# Antibody Fv variants against a bacterial nitrite reductase

The target is nitrite reductase (cytochrome; ammonia-forming) from Bacteria; the sequence may be one domain of it.

Target: MAGGRTEGSRGGHPAPDLELRNRALDELVALIHDLAASRTGGRSDEALAGARALQRKAQFMVDFVEAENSMGFHAPQEAARILGEAIDYARQGQLALRGELSPRP

Starting Fv, numbered sequentially along each chain: VH: QVQLVQSGAEVKKPGSSVKVSCKASGGIPRFVVWIWVRQAPGQGLEWMGRILEPFGIANYAQKFQGRVTITADKSTTTAYMELSSLRSEDTAVYYCARFSHGRGRKPTLDWGQGTLVTVSS VL: DIQMTQSPSTLSASVGDRVTITCRASQSVSDSLAWYQQKPGKAPKLLIYKASNLYSGVPSRFSGSGSGTEFTLTISSLQPDDFATYYCQQGYQLPYTFGQGTKLEIK

The two are predicted to dock like this:
């Protein structure tokens, strides 16, 4: 399953980078589920637009790190910054769907 | 088919700067990393640095830190490498390369033709 | 920086020979190792990534193996087009250093 959780059995990845990637994936999955539930609950496309934009940003960042790693190139500090931002965007999307905060632009 | 075309050969004096361009033609990839590598005459390949285009994050080999700047311009699909305080040992062919990935496509690595920079008094 | 050392520096061989080039890292790079071919006056071409994966368009006579600190590039039956210089490169940590190269010459 593309983008699924990666176990550490594949060596070569520093453990902190793998943990951040898995954390970012977990937050992305949670946001995707929340978006589906909100749509089923009757929210309009306009009401979901902010959270969808945040989901796309977070997904892009995870995909970028995965693409470099698939070719065997690792930069743990830069990956941590990118994945940390992905986690933040995914969590902002989750909060926006609860009506507590406006999504960041 | 993506092609990377670099700017032409240059002859420079010690102490000056050079800026080499590298322009991509072809499709619009989802994300791009630009890489610069050099090769002195009769010598091996030497990694200089890279820029993560979507994020503007650049990393340089310590040997070049403080003298090299790598930039990219998305609107013209062009990357640049500028090396300052040139010395005779900077005489080399400078190559750009581009790692790119489109959605649903395998990543590719494309190379420019190389730019000879000669530093002499 | 991780130092990459190739052996031999120069190798003479004949068409049809099986050729092995070795790359050693000063510390483990896991499987984050690429191999390149370069001909005079031309840019390098990627052959192998992640130690053993054949890059698209590369002939199947090329193969890579190894992990950690020791890696090999093997050409199973040397062809005239294979006389070139070969470089390994680690991608485990910045800066992504190259080996010094192995020149493969016709005997």
């Amino acid at each position: 399953m593309a983008g699924g959780r990666t176990e550490g059995s594949r060596g070569g990845h520093p453990a902190p980078d793998l943990e951040l990637r898995n954390r970012a994936l977990d937050e992305l999955v949670a946001l995707i589920h929340d978006l589906a539930a909100s749509r089923t609950g009757g929210r309009s496309d306009e009401a979901l637009a902010g959270a969808r934009a945040l989901q796309r940003k977070a997904q892009f960042m995870v995909d970028f790190v995965e693409a470099e790693n698939s070719m065997g190139f690792h930069a743990p500090q830069e990956a941590a910054r990118i994945l940390g931002e992905a986690i933040d965007y995914a969590r902002q999307g989750q909060l926006a769907l609860r009506g507590e905060l406006s999504p960041r632009p | 088919q993506v092609q990377l075309v670099q700017s032409g050969a240059e002859v420079k004096k010690p102490g000056s700067s050079v800026k080499v361009s590298c322009k991509a033609s072809g499709g619009i990839p989802r994300f791009v990393v630009w890489i610069w590598v050099r090769q002195a005459p009769g010598q091996g390949l030497e990694w200089m640095g890279r820029i993560l285009e979507p994020f503007g994050i650049a990393n340089y080999a310590q040997k070049f830190q403080g003298r090299v700047t790598i930039t990219a311009d998305k609107s013209t699909t062009t990357a640049y490498m500028e090396l300052s305080s040139l010395r005779s040992e900077d005489t080399a062919v400078y190559y750009c390369a581009r790692f790119s990935h489109g959605r649903g496509r395998k990543p590719t690595l494309d190379w420019g033709q190389g730019t000879l920079v000669t530093v002499s008094s | 920086d991780i130092q990459m050392t190739q052996s031999p520096s120069t190798l003479s061989a004949s068409v049809g020979d099986r050729v092995t080039i070795t790359c050693r890292a000063s510390q483990s790079v896991s499987d984050s190792l690429a191999w390149y071919q370069q001909k005079p006056g031309k840019a390098p071409k990627l052959l192998i990534y992640k130690a053993s994966n054949l890059y698209s368009g590369v002939p199947s006579r090329f193969s890579g193996s190894g992990s950690g600190t020791e890696f090999t590039l093997t050409i199973s039956s040397l062809q005239p087009d294979d006389f070139a210089t070969y470089y390994c490169q680690q991608g485990y940590q910045l800066p992504y250093t190259f080996g010094q190269g192995t020149k493969l010459e016709i005997k």

Everything below, structures and outcomes alike, is computed by a prediction model and has not been tested by experiment.

## 1. VH V32P + F55H

The starting design is the first parent. V32, in CDR-H1, only grazes target F64. F55, in CDR-H2, is buried against target F60, M61, F64 and I82. The variant replaces them with proline and histidine.

Together, the replacements are predicted to be harmful, and the parent stays. P32 has no steady contact, and H55 keeps F60 and M61 but loses F64 and I82. Histidine is smaller and more polar than phenylalanine, which probably suits this greasy patch less well.

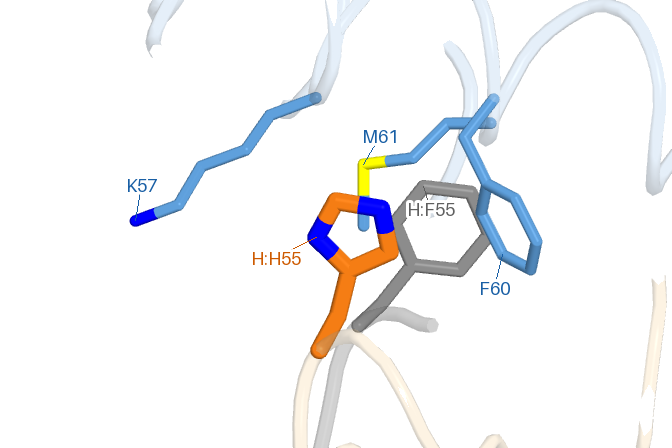
VH F55H beside target K57, F60 and M61, with the old side chain in gray, the new one in orange and the target in blue. These views use one predicted model apiece and draw its polar contacts as dashes; some don't hold up in repeat predictions, and the text doesn't count them.

## 2. VL S30G + S32I

Both serines sit in CDR-L1. S30 has no steady contact with the target. The S32 side chain hydrogen-bonds to the backbone of target G72 and to H74, and also rests on G72. Here they become glycine and isoleucine.

This variant is expected to reduce affinity, so the parent is kept. I32 still touches G72 and H74, but both hydrogen bonds are gone, as isoleucine's side chain cannot form them. That loss is a likely cause, though S30G is not tested separately.

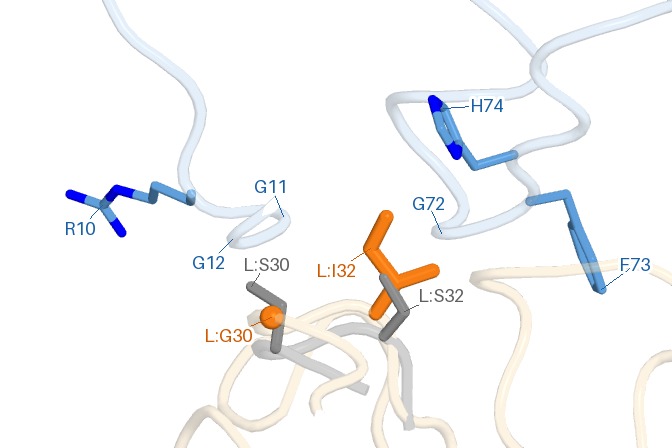
VL S32I and S30G near target R10, G11, G12, G72, F73 and H74.

## 3. VH F99Y + VL Q89I + VL Y96I

F99, in CDR-H3, packs against target A67, E68 and M71. In CDR-L3, Q89 touches F73, while Y96 lies on F73 and H74 and its side chain hydrogen-bonds to the H74 backbone. The replacements are tyrosine at 99 and isoleucine at both light-chain positions.

Computed binding goes down sharply, leaving the parent in place. The model no longer places this binder with confidence, so its new contacts cannot be read. One plausible contributor is Y96I, which removes both an aromatic ring and a hydrogen-bonding group.

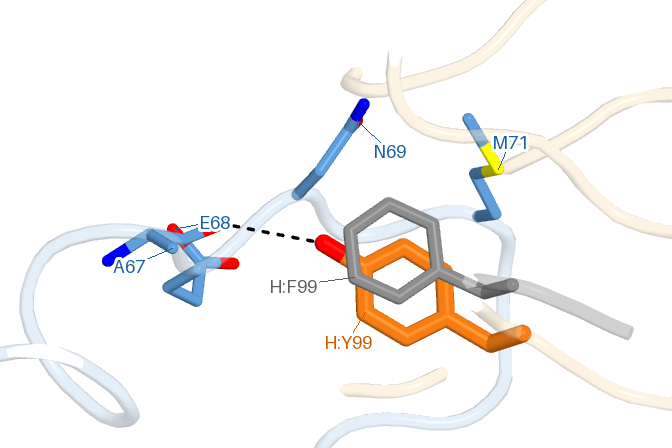
VH F99Y near target A67, E68, N69 and M71.

## 4. VH L52F + VL S30K + VL G91D

L52, in CDR-H2, packs on target F64. S30 makes no steady contact. G91, in CDR-L3, shares a backbone-to-backbone hydrogen bond with target H74. This variant introduces phenylalanine, lysine and aspartate in their places.

The combination is computed to be highly unfavorable, and the parent does not change. Again the binding pose is too uncertain to interpret contact by contact. Extra bulk at 52 and a new charge at 91 could each disturb a close fit, but nothing here separates them.

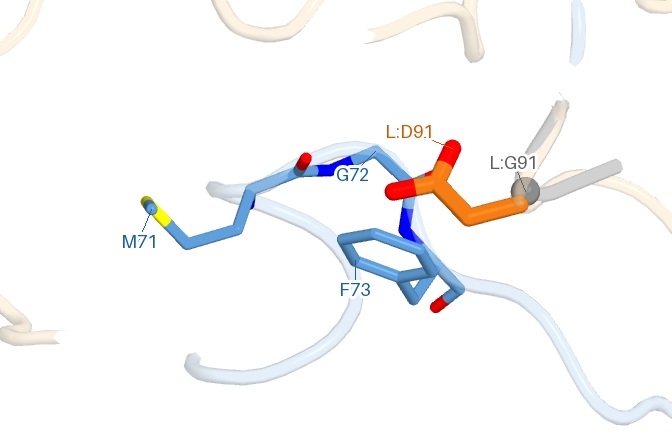
VL G91D near target M71, G72 and F73, with the variant laid onto the earlier design's pose.

## 5. VH F31W + V33I + F55Y

F31, in CDR-H1, covers target F60, D63, F64 and A67. Its neighbor V33 touches F64, and F55 fills the F60, M61, F64 and I82 patch. The replacements are tryptophan, isoleucine and tyrosine.

A drop in affinity is predicted, and the parent remains. W31 loses D63, I33 gains E68, and Y55 exchanges F64 and I82 for K57. The added hydroxyl probably makes tyrosine less at home in the greasy patch, though three changes came together.

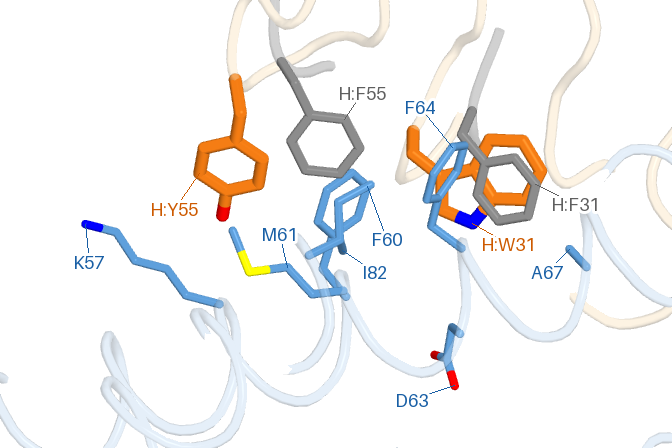
VH F55Y and F31W near target K57, F60, M61, D63, F64, A67 and I82.

## 6. VH F31I + G56D

In the parent, F31 spreads over target F60, D63, F64 and A67, whereas G56, in CDR-H2, has no steady contact. The variant carries isoleucine at 31 and aspartate at 56.

The pair is predicted to be harmful; the parent carries on unchanged. I31 reaches only D63 and F64, and D56 still touches nothing steadily. Nearby, the unmodified F55 loses F64 and I82. Isoleucine has no aromatic ring and less surface, a probable reason for the thinner coverage.

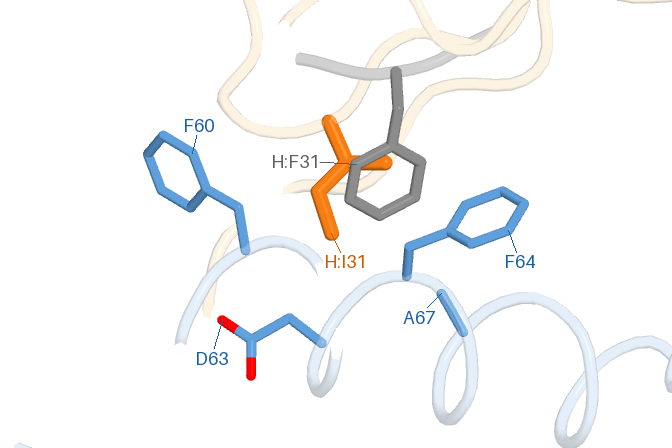
VH F31I near target F60, D63, F64 and A67.

## 7. VH F31I + F55W

F31I appears again, now beside a tryptophan at 55. The parent's two phenylalanines jointly cover target F60, M61, D63, F64, A67 and I82.

Computed binding goes down by a large margin, and the parent holds. I31 is left grazing F60, while W55 touches only K57 and F60. The heavy chain also loses P54's contact with F64 and N59's with E78. Tryptophan may be too large for the space that phenylalanine fills, but the pair cannot be untangled.

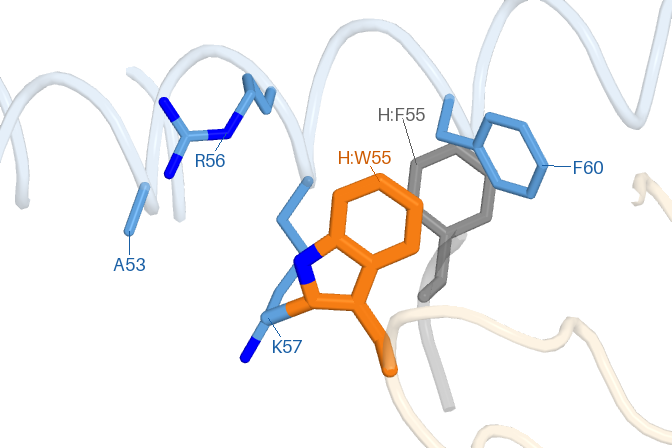
VH F55W near target A53, R56, K57 and F60, with the old binder laid onto the new pose.

## 8. VH R50L + L52V

These two CDR-H2 residues do different work: R50 forms a salt bridge with target E68, and L52 packs on F64. Leucine and valine take their places.

The variant is expected to reduce affinity, so the parent survives. V52 keeps F64, but L50 makes no steady contact. An uncharged leucine cannot pair with E68, and this lost salt bridge is the likeliest explanation.

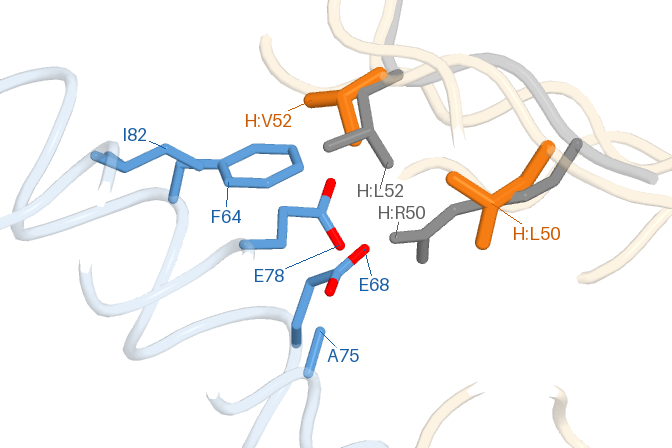
VH L52V and R50L near target F64, E68, A75, E78 and I82.

## 9. VH V32F + VL Y92L

V32 grazes target F64 from CDR-H1, and Y92, in CDR-L3, lightly meets G72 and H74. The replacements are phenylalanine and leucine.

They are predicted to be harmless together, with binding about the same, and the parent is retained. F32 still only grazes F64, and L92 adds a slight touch on P76. Both positions sit at the margin of the contact, which fits the small effect.

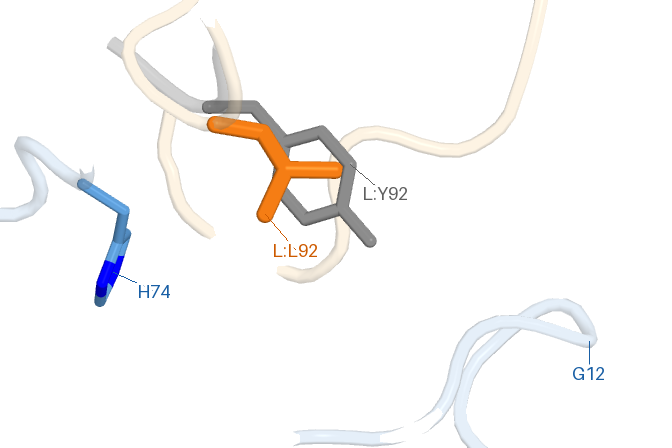
VL Y92L near target G12 and H74.

## 10. VH I57T + P107M

I57, in CDR-H2, has slight contact with target E78 and R81. P107, in CDR-H3, packs on M71. The variant carries threonine and methionine there.

Together these replacements are predicted to be helpful, and the variant becomes the new parent. T57 now hydrogen-bonds to R81, and M107 covers A67 as well as M71, although F99 gives up A67. A polar threonine probably suits the charged neighbors of position 57 better than isoleucine does, but the gain cannot be assigned to either change.

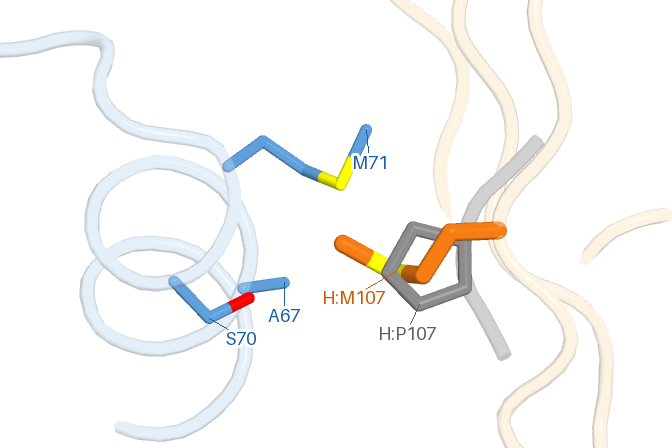
VH P107M near target A67, S70 and M71.

## 11. VH R50H + VL Y96V

In the current parent, R50 still holds its salt bridge with target E68, and Y96 still covers F73 and H74 while bonding to the H74 backbone. Histidine and valine are the replacements.

This variant is computed to be strongly unfavorable, and the parent stands. H50 merely grazes F73, V96 keeps F73 alone, and S32 loses its hydrogen bonds to G72 and H74. The losses of a salt bridge and of a hydrogen-bonding aromatic probably add up.

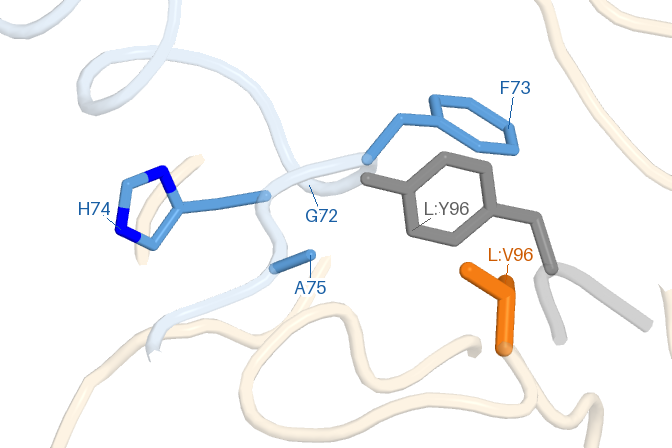
VL Y96V near target G72, F73, H74 and A75.

## 12. VH M107P + VL S30M + VL G91M

M107 covers target A67 and M71, S30 has no steady contact, and G91 contributes its backbone hydrogen bond with H74. This variant returns proline to 107 and places methionine at both light-chain positions.

Computed binding goes up, and all three replacements enter the new parent. M91 keeps the backbone bond and adds packing on G72 and F73, while P107 holds M71 and M30 touches nothing steadily. The new greasy contact at 91 is a reasonable explanation, though not an isolated one.

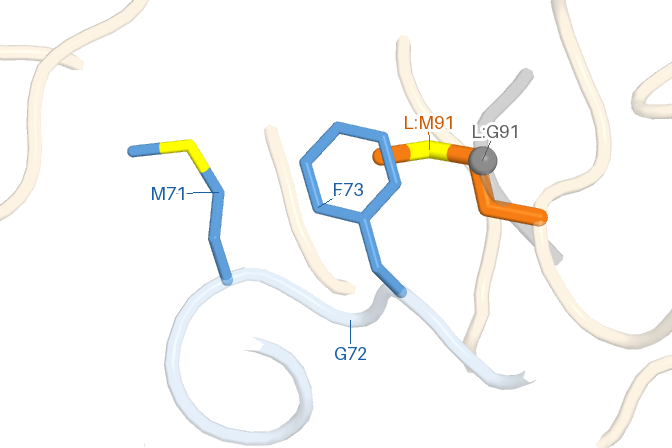
VL G91M near target M71, G72 and F73.

## 13. VH F31L + P54S

F31 still spans target F60, D63, F64 and A67, and P54, in CDR-H2, packs on F60 and F64. They become leucine and serine.

The pair is expected to reduce affinity, and the parent is not replaced. L31 keeps F60 and F64 but loses D63 and A67; S54 keeps only F60. Both new side chains offer less greasy surface, which may account for the drop.

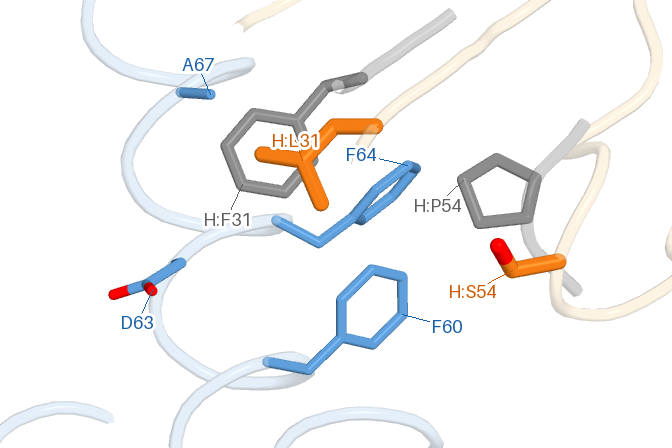
VH F31L and P54S near target F60, D63, F64 and A67.

## 14. VH L52D + VL S32D

L52 packs on target F64, and S32 hydrogen-bonds to H74 and to the backbone of G72. Aspartate replaces both.

A large loss of binding is predicted, so the parent remains. D52 still touches F64 but lies close to E68 and E78, whose negative charges should repel it. D32 keeps its bond to H74 but not the one to G72. The charge clash at 52 is the clearest likely cause.

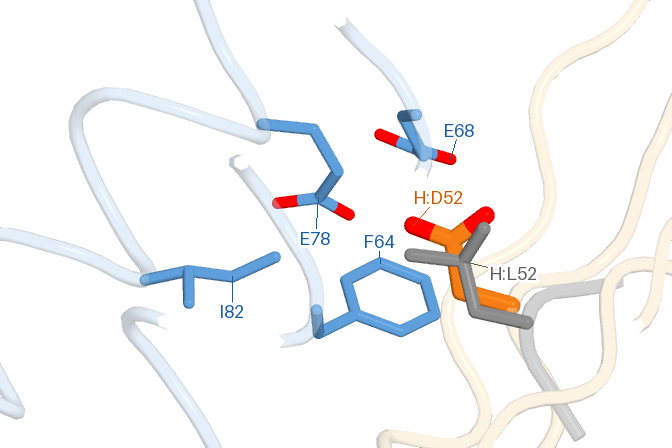
VH L52D near target F64, E68, E78 and I82.

## 15. VH H101K + VL Y55H

H101, in CDR-H3, packs on target A67, and Y55, in CDR-L2, packs on M71. The replacements are lysine and histidine.

Together they are predicted to enhance affinity, and both pass into the new parent. K101 keeps A67, whereas H55 only grazes M71. These contacts do not explain the gain.

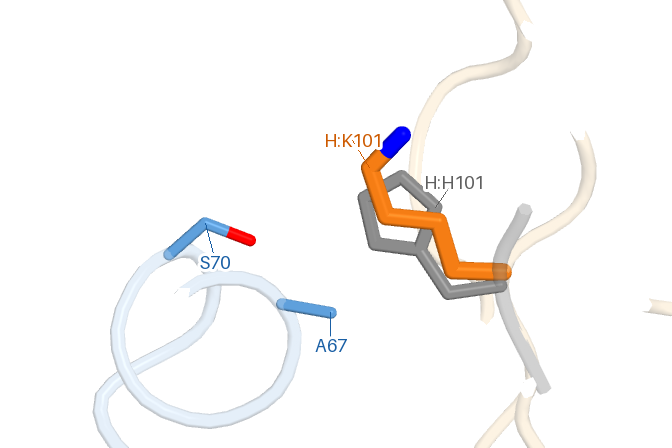
VH H101K near target A67 and S70.

## 16. VH F55V + VL Y96G

F55 still fills the patch of target F60, M61, F64 and I82; Y96 still covers F73 and H74 and bonds to the H74 backbone. Valine and glycine are tried here.

The variant is predicted to be very harmful, and the parent is unchanged. V55 keeps F60 and M61 only, and G96 has no steady contact at all. Both replacements remove an aromatic side chain, which probably leaves each site poorly filled.

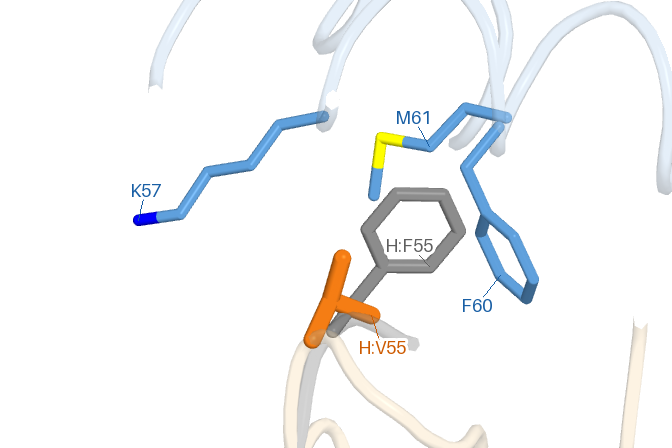
VH F55V near target K57, F60 and M61, with the old binder laid onto the new pose.

## 17. VH F31K + L109P + VL Y49R

F31 covers target F60, D63, F64 and A67. L109, in CDR-H3, grazes M71, and Y49, a light-chain framework residue, packs on M71. Lysine, proline and arginine replace them.

Computed binding goes down heavily, and the parent stays. K31 still touches all four of its residues, but neighboring R30 loses its salt bridge with D63. R49 hydrogen-bonds to the S70 backbone in place of packing on M71. Losing the R30 salt bridge may be part of the cost.

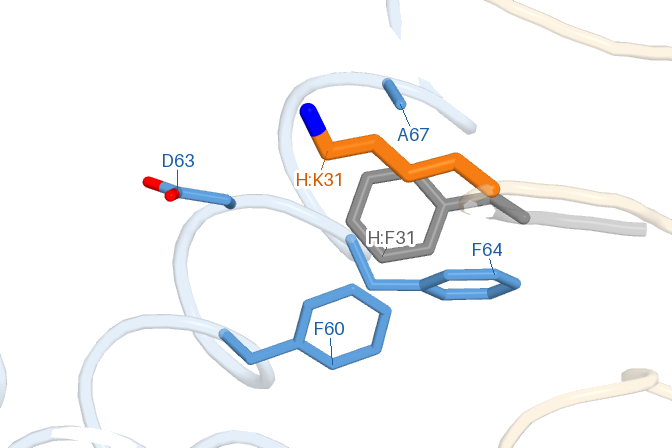
VH F31K near target F60, D63, F64 and A67.

## Final design

The best design is the parent left after variant 15. It differs from the start by VH I57T + H101K and VL S30M + Y55H + G91M, and its computed binding is far better than the start's. In its confidently predicted pose, T57 hydrogen-bonds to target E78.

Final Fv: VH: QVQLVQSGAEVKKPGSSVKVSCKASGGIPRFVVWIWVRQAPGQGLEWMGRILEPFGTANYAQKFQGRVTITADKSTTTAYMELSSLRSEDTAVYYCARFSKGRGRKPTLDWGQGTLVTVSS VL: DIQMTQSPSTLSASVGDRVTITCRASQSVMDSLAWYQQKPGKAPKLLIYKASNLHSGVPSRFSGSGSGTEFTLTISSLQPDDFATYYCQQMYQLPYTFGQGTKLEIK

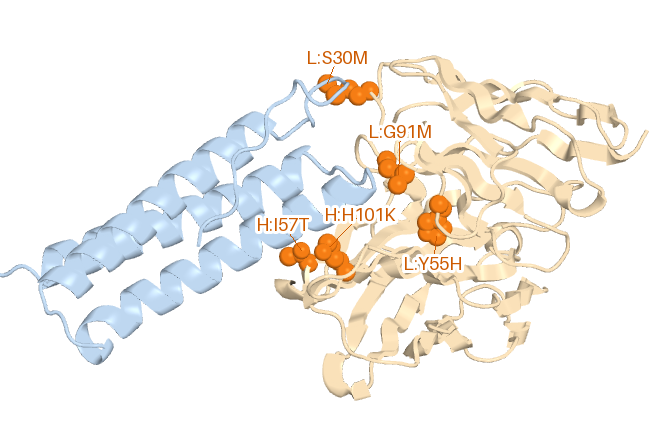
The whole final complex, with the target in pale blue, the binder in pale orange and the side chains that differ from the start as orange spheres.

## What this target wants from a binder

The predictions favor large, greasy aromatics on the heavy chain where target F60, M61, F64 and I82 gather. Phenylalanine is the best choice tried at VH 31 and 55: every variant that changes either one scores lower, whether the newcomer is smaller, larger or more polar. All those variants carry other changes too, so the cost of each is uncertain. At VH 52, leucine is favored over phenylalanine, valine and aspartate, with the same caution.

Charge should complement the target. VH R30 pairs with D63 and R50 with E68, and both variants that lose R50 do worse. An acid at VH 52 faces E68 and E78 and looks best avoided. Threonine at VH 57 is kept from its first appearance, and a small polar group suits its charged surroundings.

On the light chain, Y96 appears important: isoleucine, valine and glycine there all come with large predicted losses. S32 is favored for its hydrogen bonds near G72 and H74. Position 91 seems to welcome methionine, which adds greasy contact beside the backbone bond, while aspartate appears in a much weaker variant. Y49 is best left as an aromatic against M71, on the evidence of one mixed variant.

VH 32 and VL 92 look tolerant, at least to the phenylalanine and leucine tried together. The benefit of VH K101 and VL H55 is predicted but unexplained, so it makes a poor general rule.